Biochemist: A leucine on one of the target's helices has two binder side chains leaning on it. The target is a ribosomal protein eL8/eL30/eS12/Gadd45 domain-containing protein from an Acholeplasmataceae bacterium, and the binder is a nanobody, numbered sequentially along its chain.

The target sequence is: MRGVLGLIQRARKLTTGTDLVINGLQKQEVYLVLVSSDASKNTKKKITDKANYYGVNILEIDDYLLNQSIGKMNVKVCGITDEGFANLLVSKKGM

The starting nanobody is: EVQLVESGGGVVQPGGSLRLSCVASRILSEDSVMAWYRQTPGNQRDWLATILSDGEAYYADSVKGRFTVSRDNAKNTVYLQMNSLRPEDTALYYCRDMMQDYWGQGTLVTVSS

Predicted complex (target, then binder):
């Protein structure tokens, strides 16, 4: 998980921030939502409702792991903007 | 820029096997993420499998257990071993460098009696 997120960031296939992720969902450009465990209840509910509305999967991720993996601080919501990378993250098997 | 060239496509009977190759014009880096997709006429490309630089591989449910992705760094090549082929596997198969967002031109696989 953490190494793959770093690759996705370097490939420029991430968008961060609740508003930008919602925008990307509306445009059908976001294929997976990651929400920080430390996001507020209001943020978690807002983004979960939007992801479900657009039929996009959402995963909760540890706040430190998320931000360290993408080289940021205080990101609470991000969206994966590439279907291949999204499928890779959701995959239950690697080996 | 890297160029990707797929090969190994052909006509095969149901239940048969094929091995596709994707040769990169540059040495695949330690950060490379390589994937296989397929496309039928009038449809979007479908993701099939991804292989990381360390050999860890991921598969779409539709091909899990039948397809195996692998890589040979000495030959700068990624492979897709396709077993137990079905008529619905008929498609144009593409190799993709997911880090650089490059695509090959595709190789055609036809599964028919």

Structural biologist: That leucine is L88, and the binder's T50 and Y58 rest on it. Nearby, the target offers a largely nonpolar patch, including L7, A11, G84 and F85, and the charges of R10, K13 and D82. Every structure and binding outcome here is computed, with nothing measured.

Biochemist: The first round changes the binder's S to P at position 29, A to G at 57 and Y to N at 58. Besides Y58 on L88, A57 grazes the target's M95, while S29 has no steady contact. Should I prioritize this variant?

Structural biologist: Yes, predicted binding rises, and it becomes the working design. N58 still sits against L88, while P29 and G57 make no lasting contact. An aromatic ring seems dispensable at 58, but none of the three mutations can be credited alone.

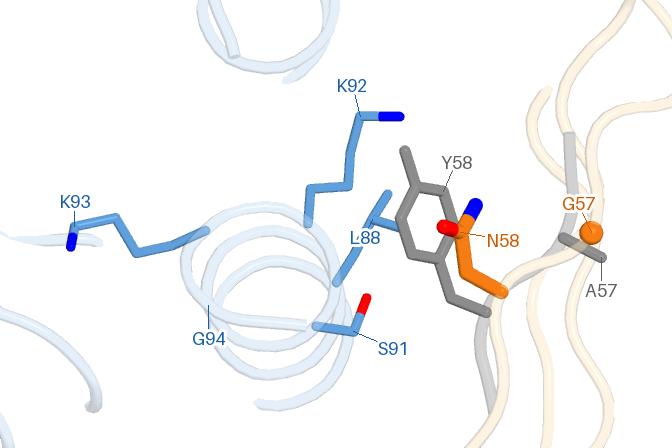
Y to N at 58 and A to G at 57 near the target's L88, S91 and K92, with old side chains gray, new ones orange and target residues blue. These views use one predicted model apiece and draw its polar contacts as dashes; a bond that most other predictions lack is treated as absent in the text.

Biochemist: In CDR1, V33 brushes the target's L7 and F85. Does V to A at position 33 strengthen or weaken the complex?

Structural biologist: It strengthens the modelled complex, so A33 joins the working design. The alanine has no steady contact itself, but the binder's framework W47 now reaches L88. Trimming the branched valine may let the surfaces settle so that the tryptophan covers that leucine.

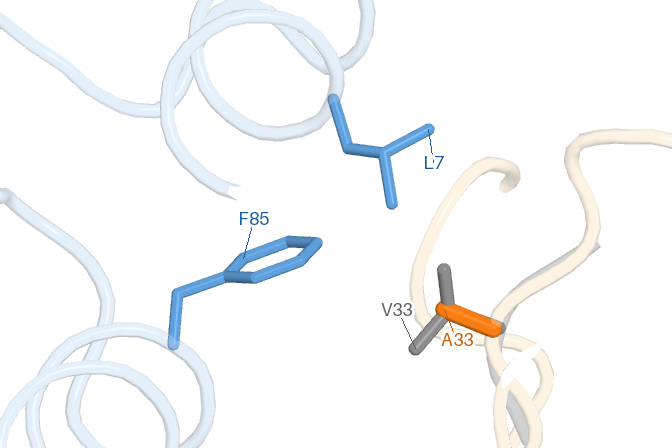
V to A at 33 beside the target's L7 and F85.

Biochemist: Next come L to F at position 52, N to Y at 58 and Q to G at 100. L52 lightly touches the target's V4, L7, L88 and K92, N58 rests on L88, and Q100 has no steady partner. Stronger or weaker binder?

Structural biologist: Weaker, by prediction, so the working design stays. F52 packs against V4, L7 and L88, Y58 keeps L88, and G100 stays free. The added packing doesn't explain the decline, and any of the three could be responsible.

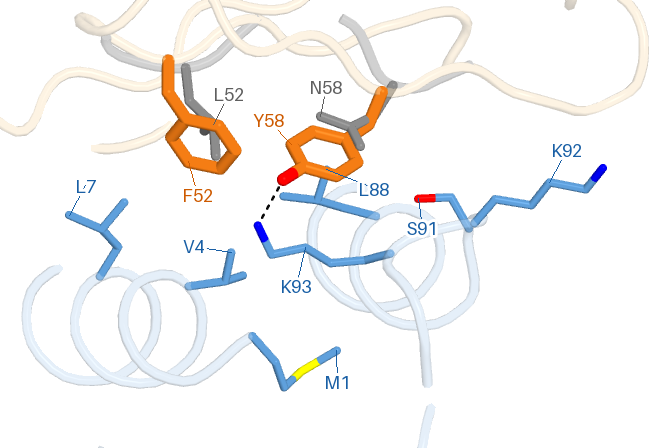
L to F at 52 and N to Y at 58 near the target's V4, L7 and L88.

Biochemist: Take A to V at position 33, again with N to Y at 58 and Q to G at 100. Of the old residues, only N58 holds a contact, with L88. How does predicted affinity change?

Structural biologist: It falls, and none is kept. V33 skims L7, F85 and L88, and Y58 spreads over L88, S91 and K92, but W47 loses L88. That fits valine hindering the tryptophan, although the other two mutations also appear in the previous weaker variant.

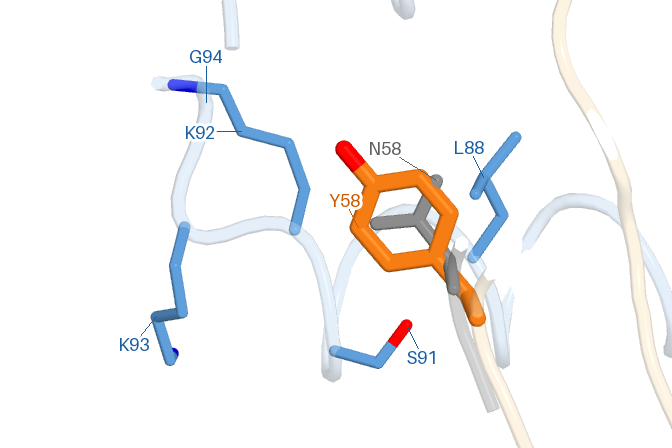
N to Y at 58 beside the target's L88, S91 and K92.

Biochemist: E30, in CDR1, makes no steady contact with the target. Is E to D at position 30 deleterious?

Structural biologist: No, it is predicted to be neutral, and E30 stays. D30 finds no partner either, so shortening the side chain while keeping its charge probably changes little.

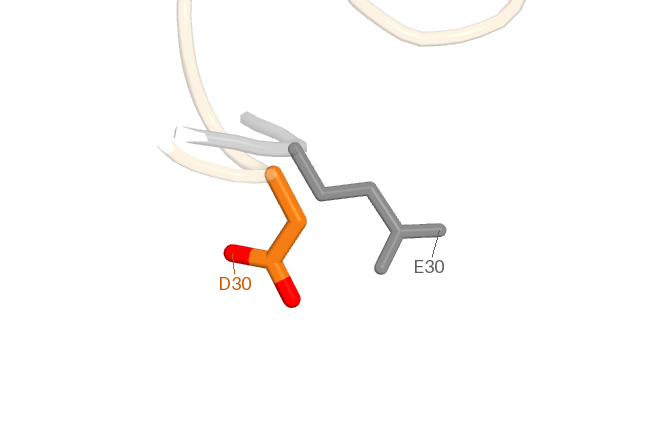
E to D at 30, with no target residue close enough to draw.

Biochemist: Consider D to Y at position 31, S to G at 53 and D to L at 101. D31 lies against the target's L7 and forms a salt bridge with R10, D101 bridges to K13, and S53 is unengaged. Is this one worth making?

Structural biologist: Deprioritize it, as predicted binding drops sharply. No reliable arrangement of the complex emerges, so there are no new contacts to read. Removing both acids that meet the target's positive charges is a plausible cause.

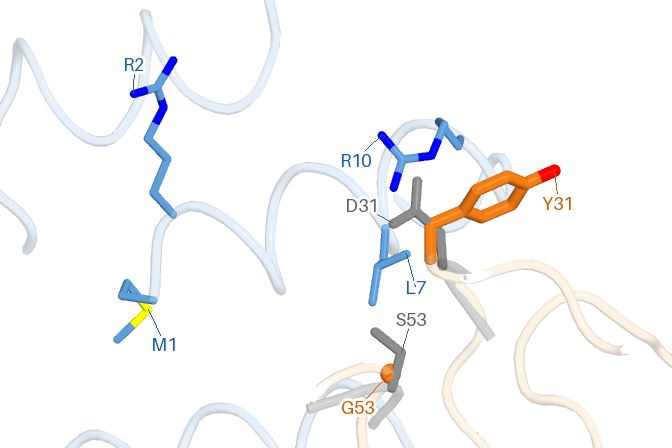
D to Y at 31 and S to G at 53 near the target's L7 and R10.

Biochemist: What about S to H at position 53, D to N at 54 and D to Y at 101? Only D101 has a steady partner, the target's K13. Does the complex strengthen or weaken?

Structural biologist: It weakens greatly in the prediction, and the binder's placement becomes uncertain. Tyrosine cannot replace the charge pairing with K13, which may matter even with D31 intact, though the two CDR2 mutations could contribute.

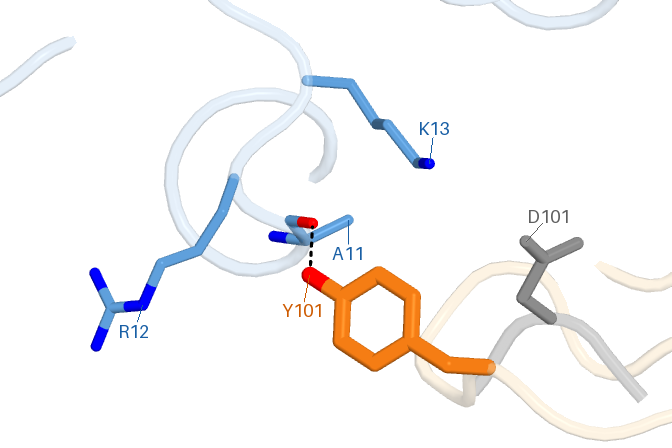
D to Y at 101 beside the target's A11, R12 and K13.

Biochemist: Now D to V at position 31, L to Q at 52 and D to K at 54. D31 meets L7 and R10, L52 grazes the patch around L7 and L88, and D54 is free. Would you call the result stronger or weaker?

Structural biologist: Much weaker, as computed, with no trustworthy pose. Valine cannot form the R10 salt bridge, and glutamine brings a polar group to a greasy surface. Either could hurt, as could the charge reversal at 54.

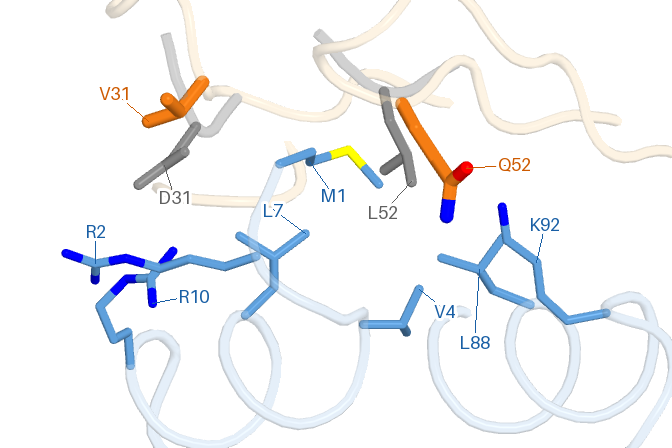
L to Q at 52 and D to V at 31, laid onto the working design's pose, near the target's L7, R10 and L88.

Biochemist: This round has T to P at position 50, R to Q at 96 and M to F at 99. T50 rests on L88. In CDR3, R96 bridges to the target's D82 while lying near the like-charged K13, and M99 covers L7, R10 and A11. What happens to predicted affinity?

Structural biologist: It falls steeply, and the binder finds no convincing position. Glutamine would relieve repulsion from K13 but give up the D82 bridge, proline may distort the strand, and a rigid ring may not fit where methionine does. Their effects can't be separated.

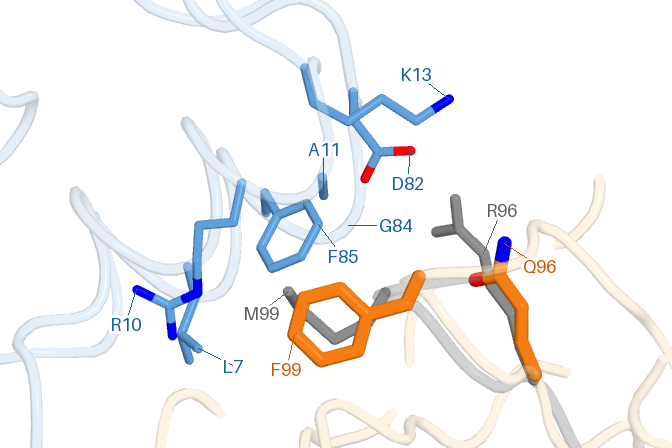
M to F at 99 and R to Q at 96, laid onto the working design's pose, near the target's L7, A11, K13 and D82.

Biochemist: L52 makes only glancing contact with V4, L7, L88 and K92. Is L to V at position 52, on its own, deleterious?

Structural biologist: Yes, severely so in the prediction. V52 grazes just L7 and L88, A33 comes against F85, and W47 loses L88. I infer that leucine's length helps seat the binder, however light its contacts look.

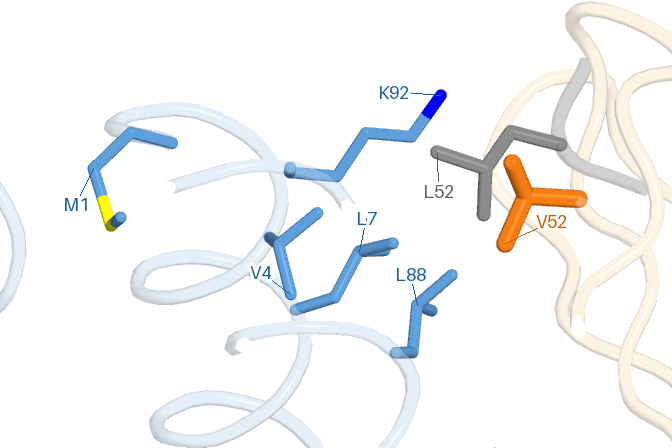
L to V at 52 near the target's V4, L7, L88 and K92.

Biochemist: D54, in CDR2, has no lasting contact. Should D to S at position 54 be a priority?

Structural biologist: There's no particular reason, since predicted binding is about unchanged, and D54 stays. Serine is equally unengaged, which suggests the negative charge here is dispensable.

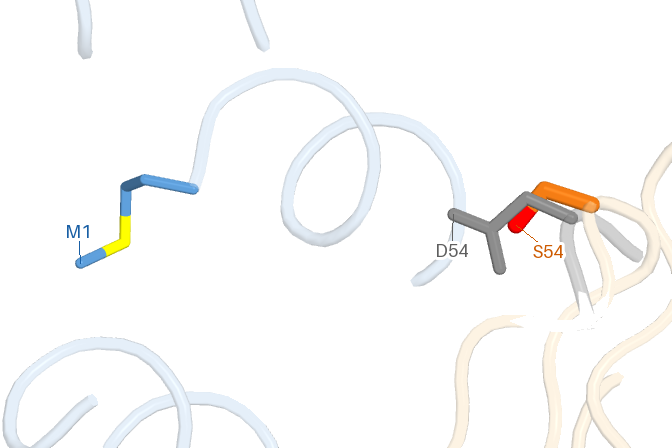
D to S at 54 near the target's M1.

Biochemist: The binder's M98 lies against the target's G84 and F85. Does M to L at position 98 strengthen or weaken things?

Structural biologist: It weakens the modelled complex substantially. L98 keeps F85 but loses G84. The binder's W47 trades L88 for E83, A33 meets F85, and L52 presses on L88. Glycine leaves the helix backbone exposed, and slender, flexible methionine probably lies along it better than a branched side chain can.

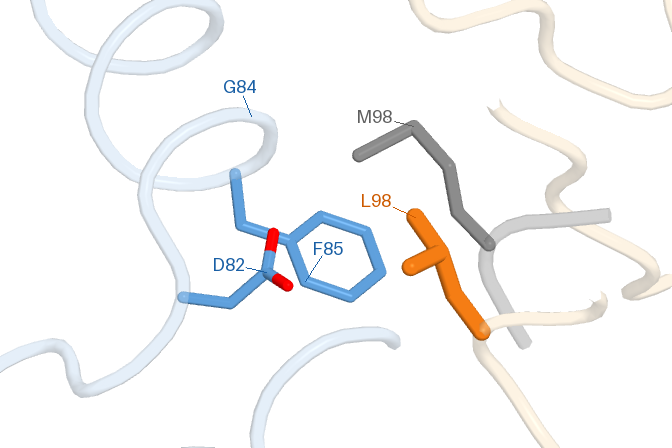
M to L at 98 beside the target's D82, G84 and F85.

Biochemist: Suppose N to D at position 58, R to K at 96 and M to F at 99. The old residues contact L88, D82 and the L7, R10 and A11 patch, respectively. A stronger binder or a weaker one?

Structural biologist: Far weaker is the prediction, without a dependable pose. Lysine keeps the charge but may not match arginine's reach, and aspartate puts a charge beside a leucine. F99 recurs too, though again in company, so its share is unknown.

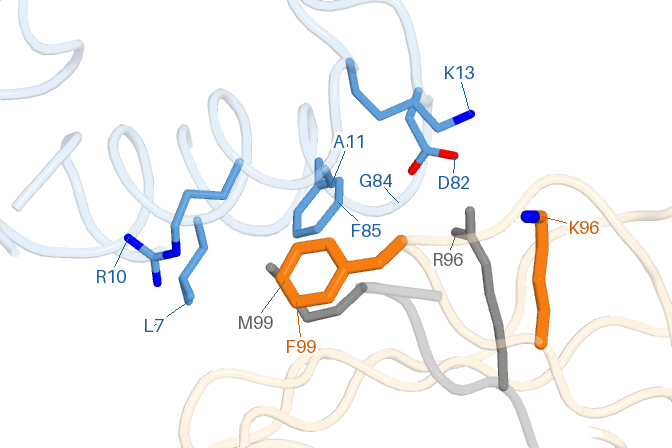
M to F at 99 and R to K at 96 near the target's L7, A11, K13 and D82.

Biochemist: Then D to E at position 31, M to L at 98 and M to I at 99. D31 pairs with R10, and the methionines span L7, R10, A11, G84 and F85. Describe the change in predicted affinity.

Structural biologist: It drops heavily, and the docking is too uncertain to give contacts. L98 is already costly alone and may suffice as an explanation, so this says little about E31 or I99.

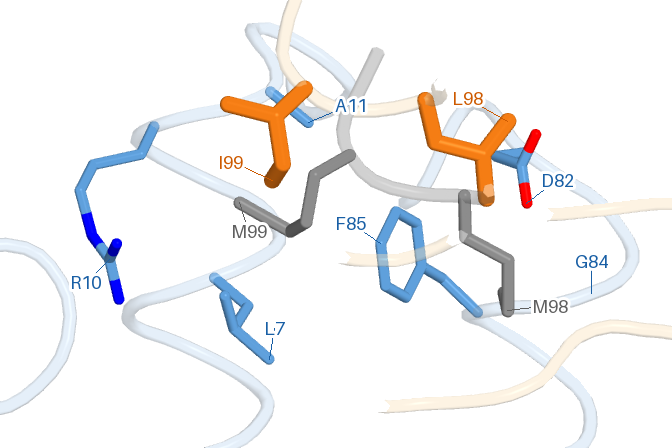
M to I at 99 and M to L at 98 near the target's L7, A11, G84 and F85.

Biochemist: Here are N to E at position 58, Y to L at 59 and M to F at 98. N58 sits on L88, Y59 just reaches the target's S91, and M98 covers G84 and F85. Is the combination deleterious?

Structural biologist: Yes, it is predicted to be very damaging. E58 touches N87 and L88, L59 has no steady contact, and F98 lies on D82 and F85, leaving G84. W47 again swaps L88 for E83, and the salt bridges from R96 and D101 both disappear. The ring may crowd that charged corner, though it isn't tested alone.

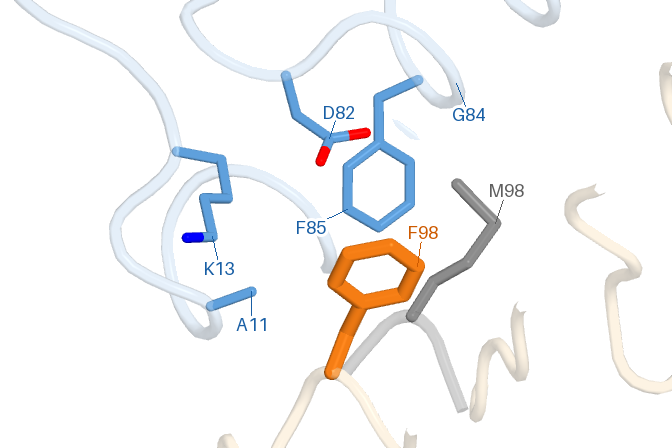
M to F at 98 near the target's K13, D82, G84 and F85.

Biochemist: Back to D54, which has no steady partner. Would you prioritize D to F at position 54?

Structural biologist: No, predicted binding falls. F54 makes no steady contact either, so the contacts don't explain it. Since serine is tolerated, an exposed, bulky hydrophobe is a likelier problem than the lost charge.

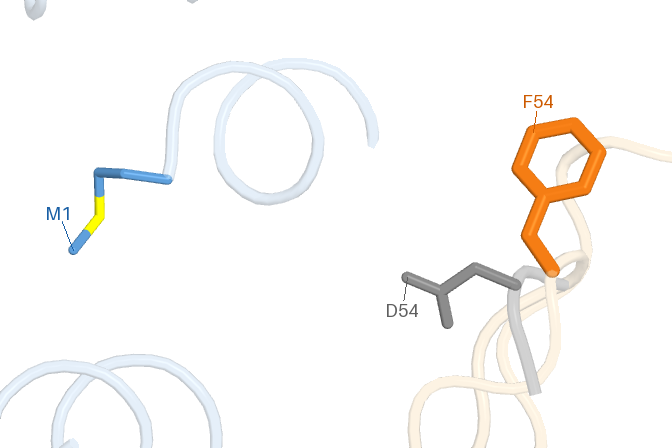
D to F at 54 near the target's M1.

Biochemist: And L to P at position 52, replacing the leucine that skims V4, L7, L88 and K92? Does that strengthen or weaken the complex?

Structural biologist: It weakens the predicted complex greatly. P52 packs on L88, A33 meets F85, and N58 gains a hydrogen bond to the backbone of the target's N87, but both W47 and T50 lose L88. As with valine, a shorter residue seems to let the binder shift, and proline may also strain CDR2.

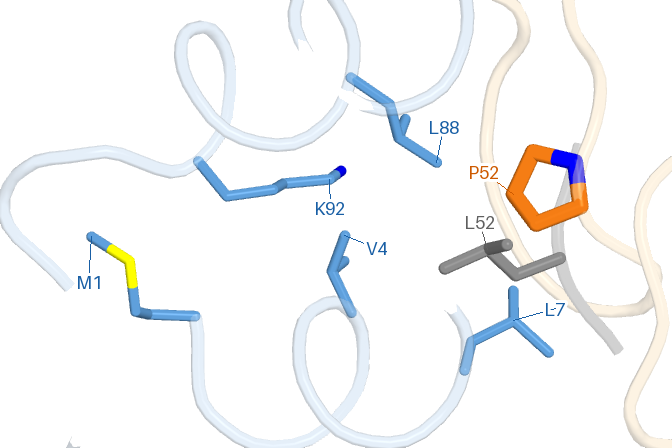
L to P at 52 near the target's V4, L7, L88 and K92.

Biochemist: Which design comes out best overall?

Structural biologist: The working design from round two, carrying P29, A33, G57 and N58. It is predicted to bind better than the starting nanobody, with moderate confidence in its interface.

Its sequence is: EVQLVESGGGVVQPGGSLRLSCVASRILPEDSAMAWYRQTPGNQRDWLATILSDGEGNYADSVKGRFTVSRDNAKNTVYLQMNSLRPEDTALYYCRDMMQDYWGQGTLVTVSS

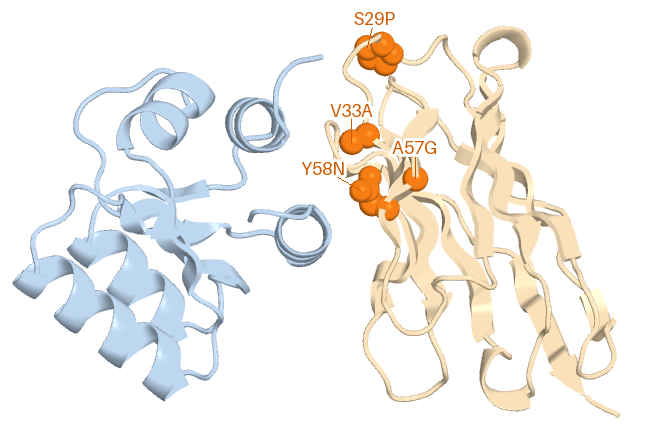
The final complex, with the target pale blue, the binder pale orange and side chains that differ from the start as orange spheres.

Biochemist: So what does this target want from a binder?

Structural biologist: The predictions favor covering its L88 with the binder's W47, T50 and N58, apparently helped by a small alanine at 33 and a full-length leucine at 52. They favor flexible methionine at 98 over G84 and F85, and the best design keeps another at 99 over L7, R10 and A11. Around that core, binder D31 pairs with target R10, D101 with K13, and R96 with D82. Those three and M99 change only in combinations, all predicted to be much weaker, so keeping them is prudent, though their individual worth is unresolved.

There seems to be room for either acid at 30 and a small polar residue at 54. The predictions argue against shortening 52, putting branching or a ring at 98, placing a bulky hydrophobe at 54, and accepting new contacts at the price of W47's hold on L88.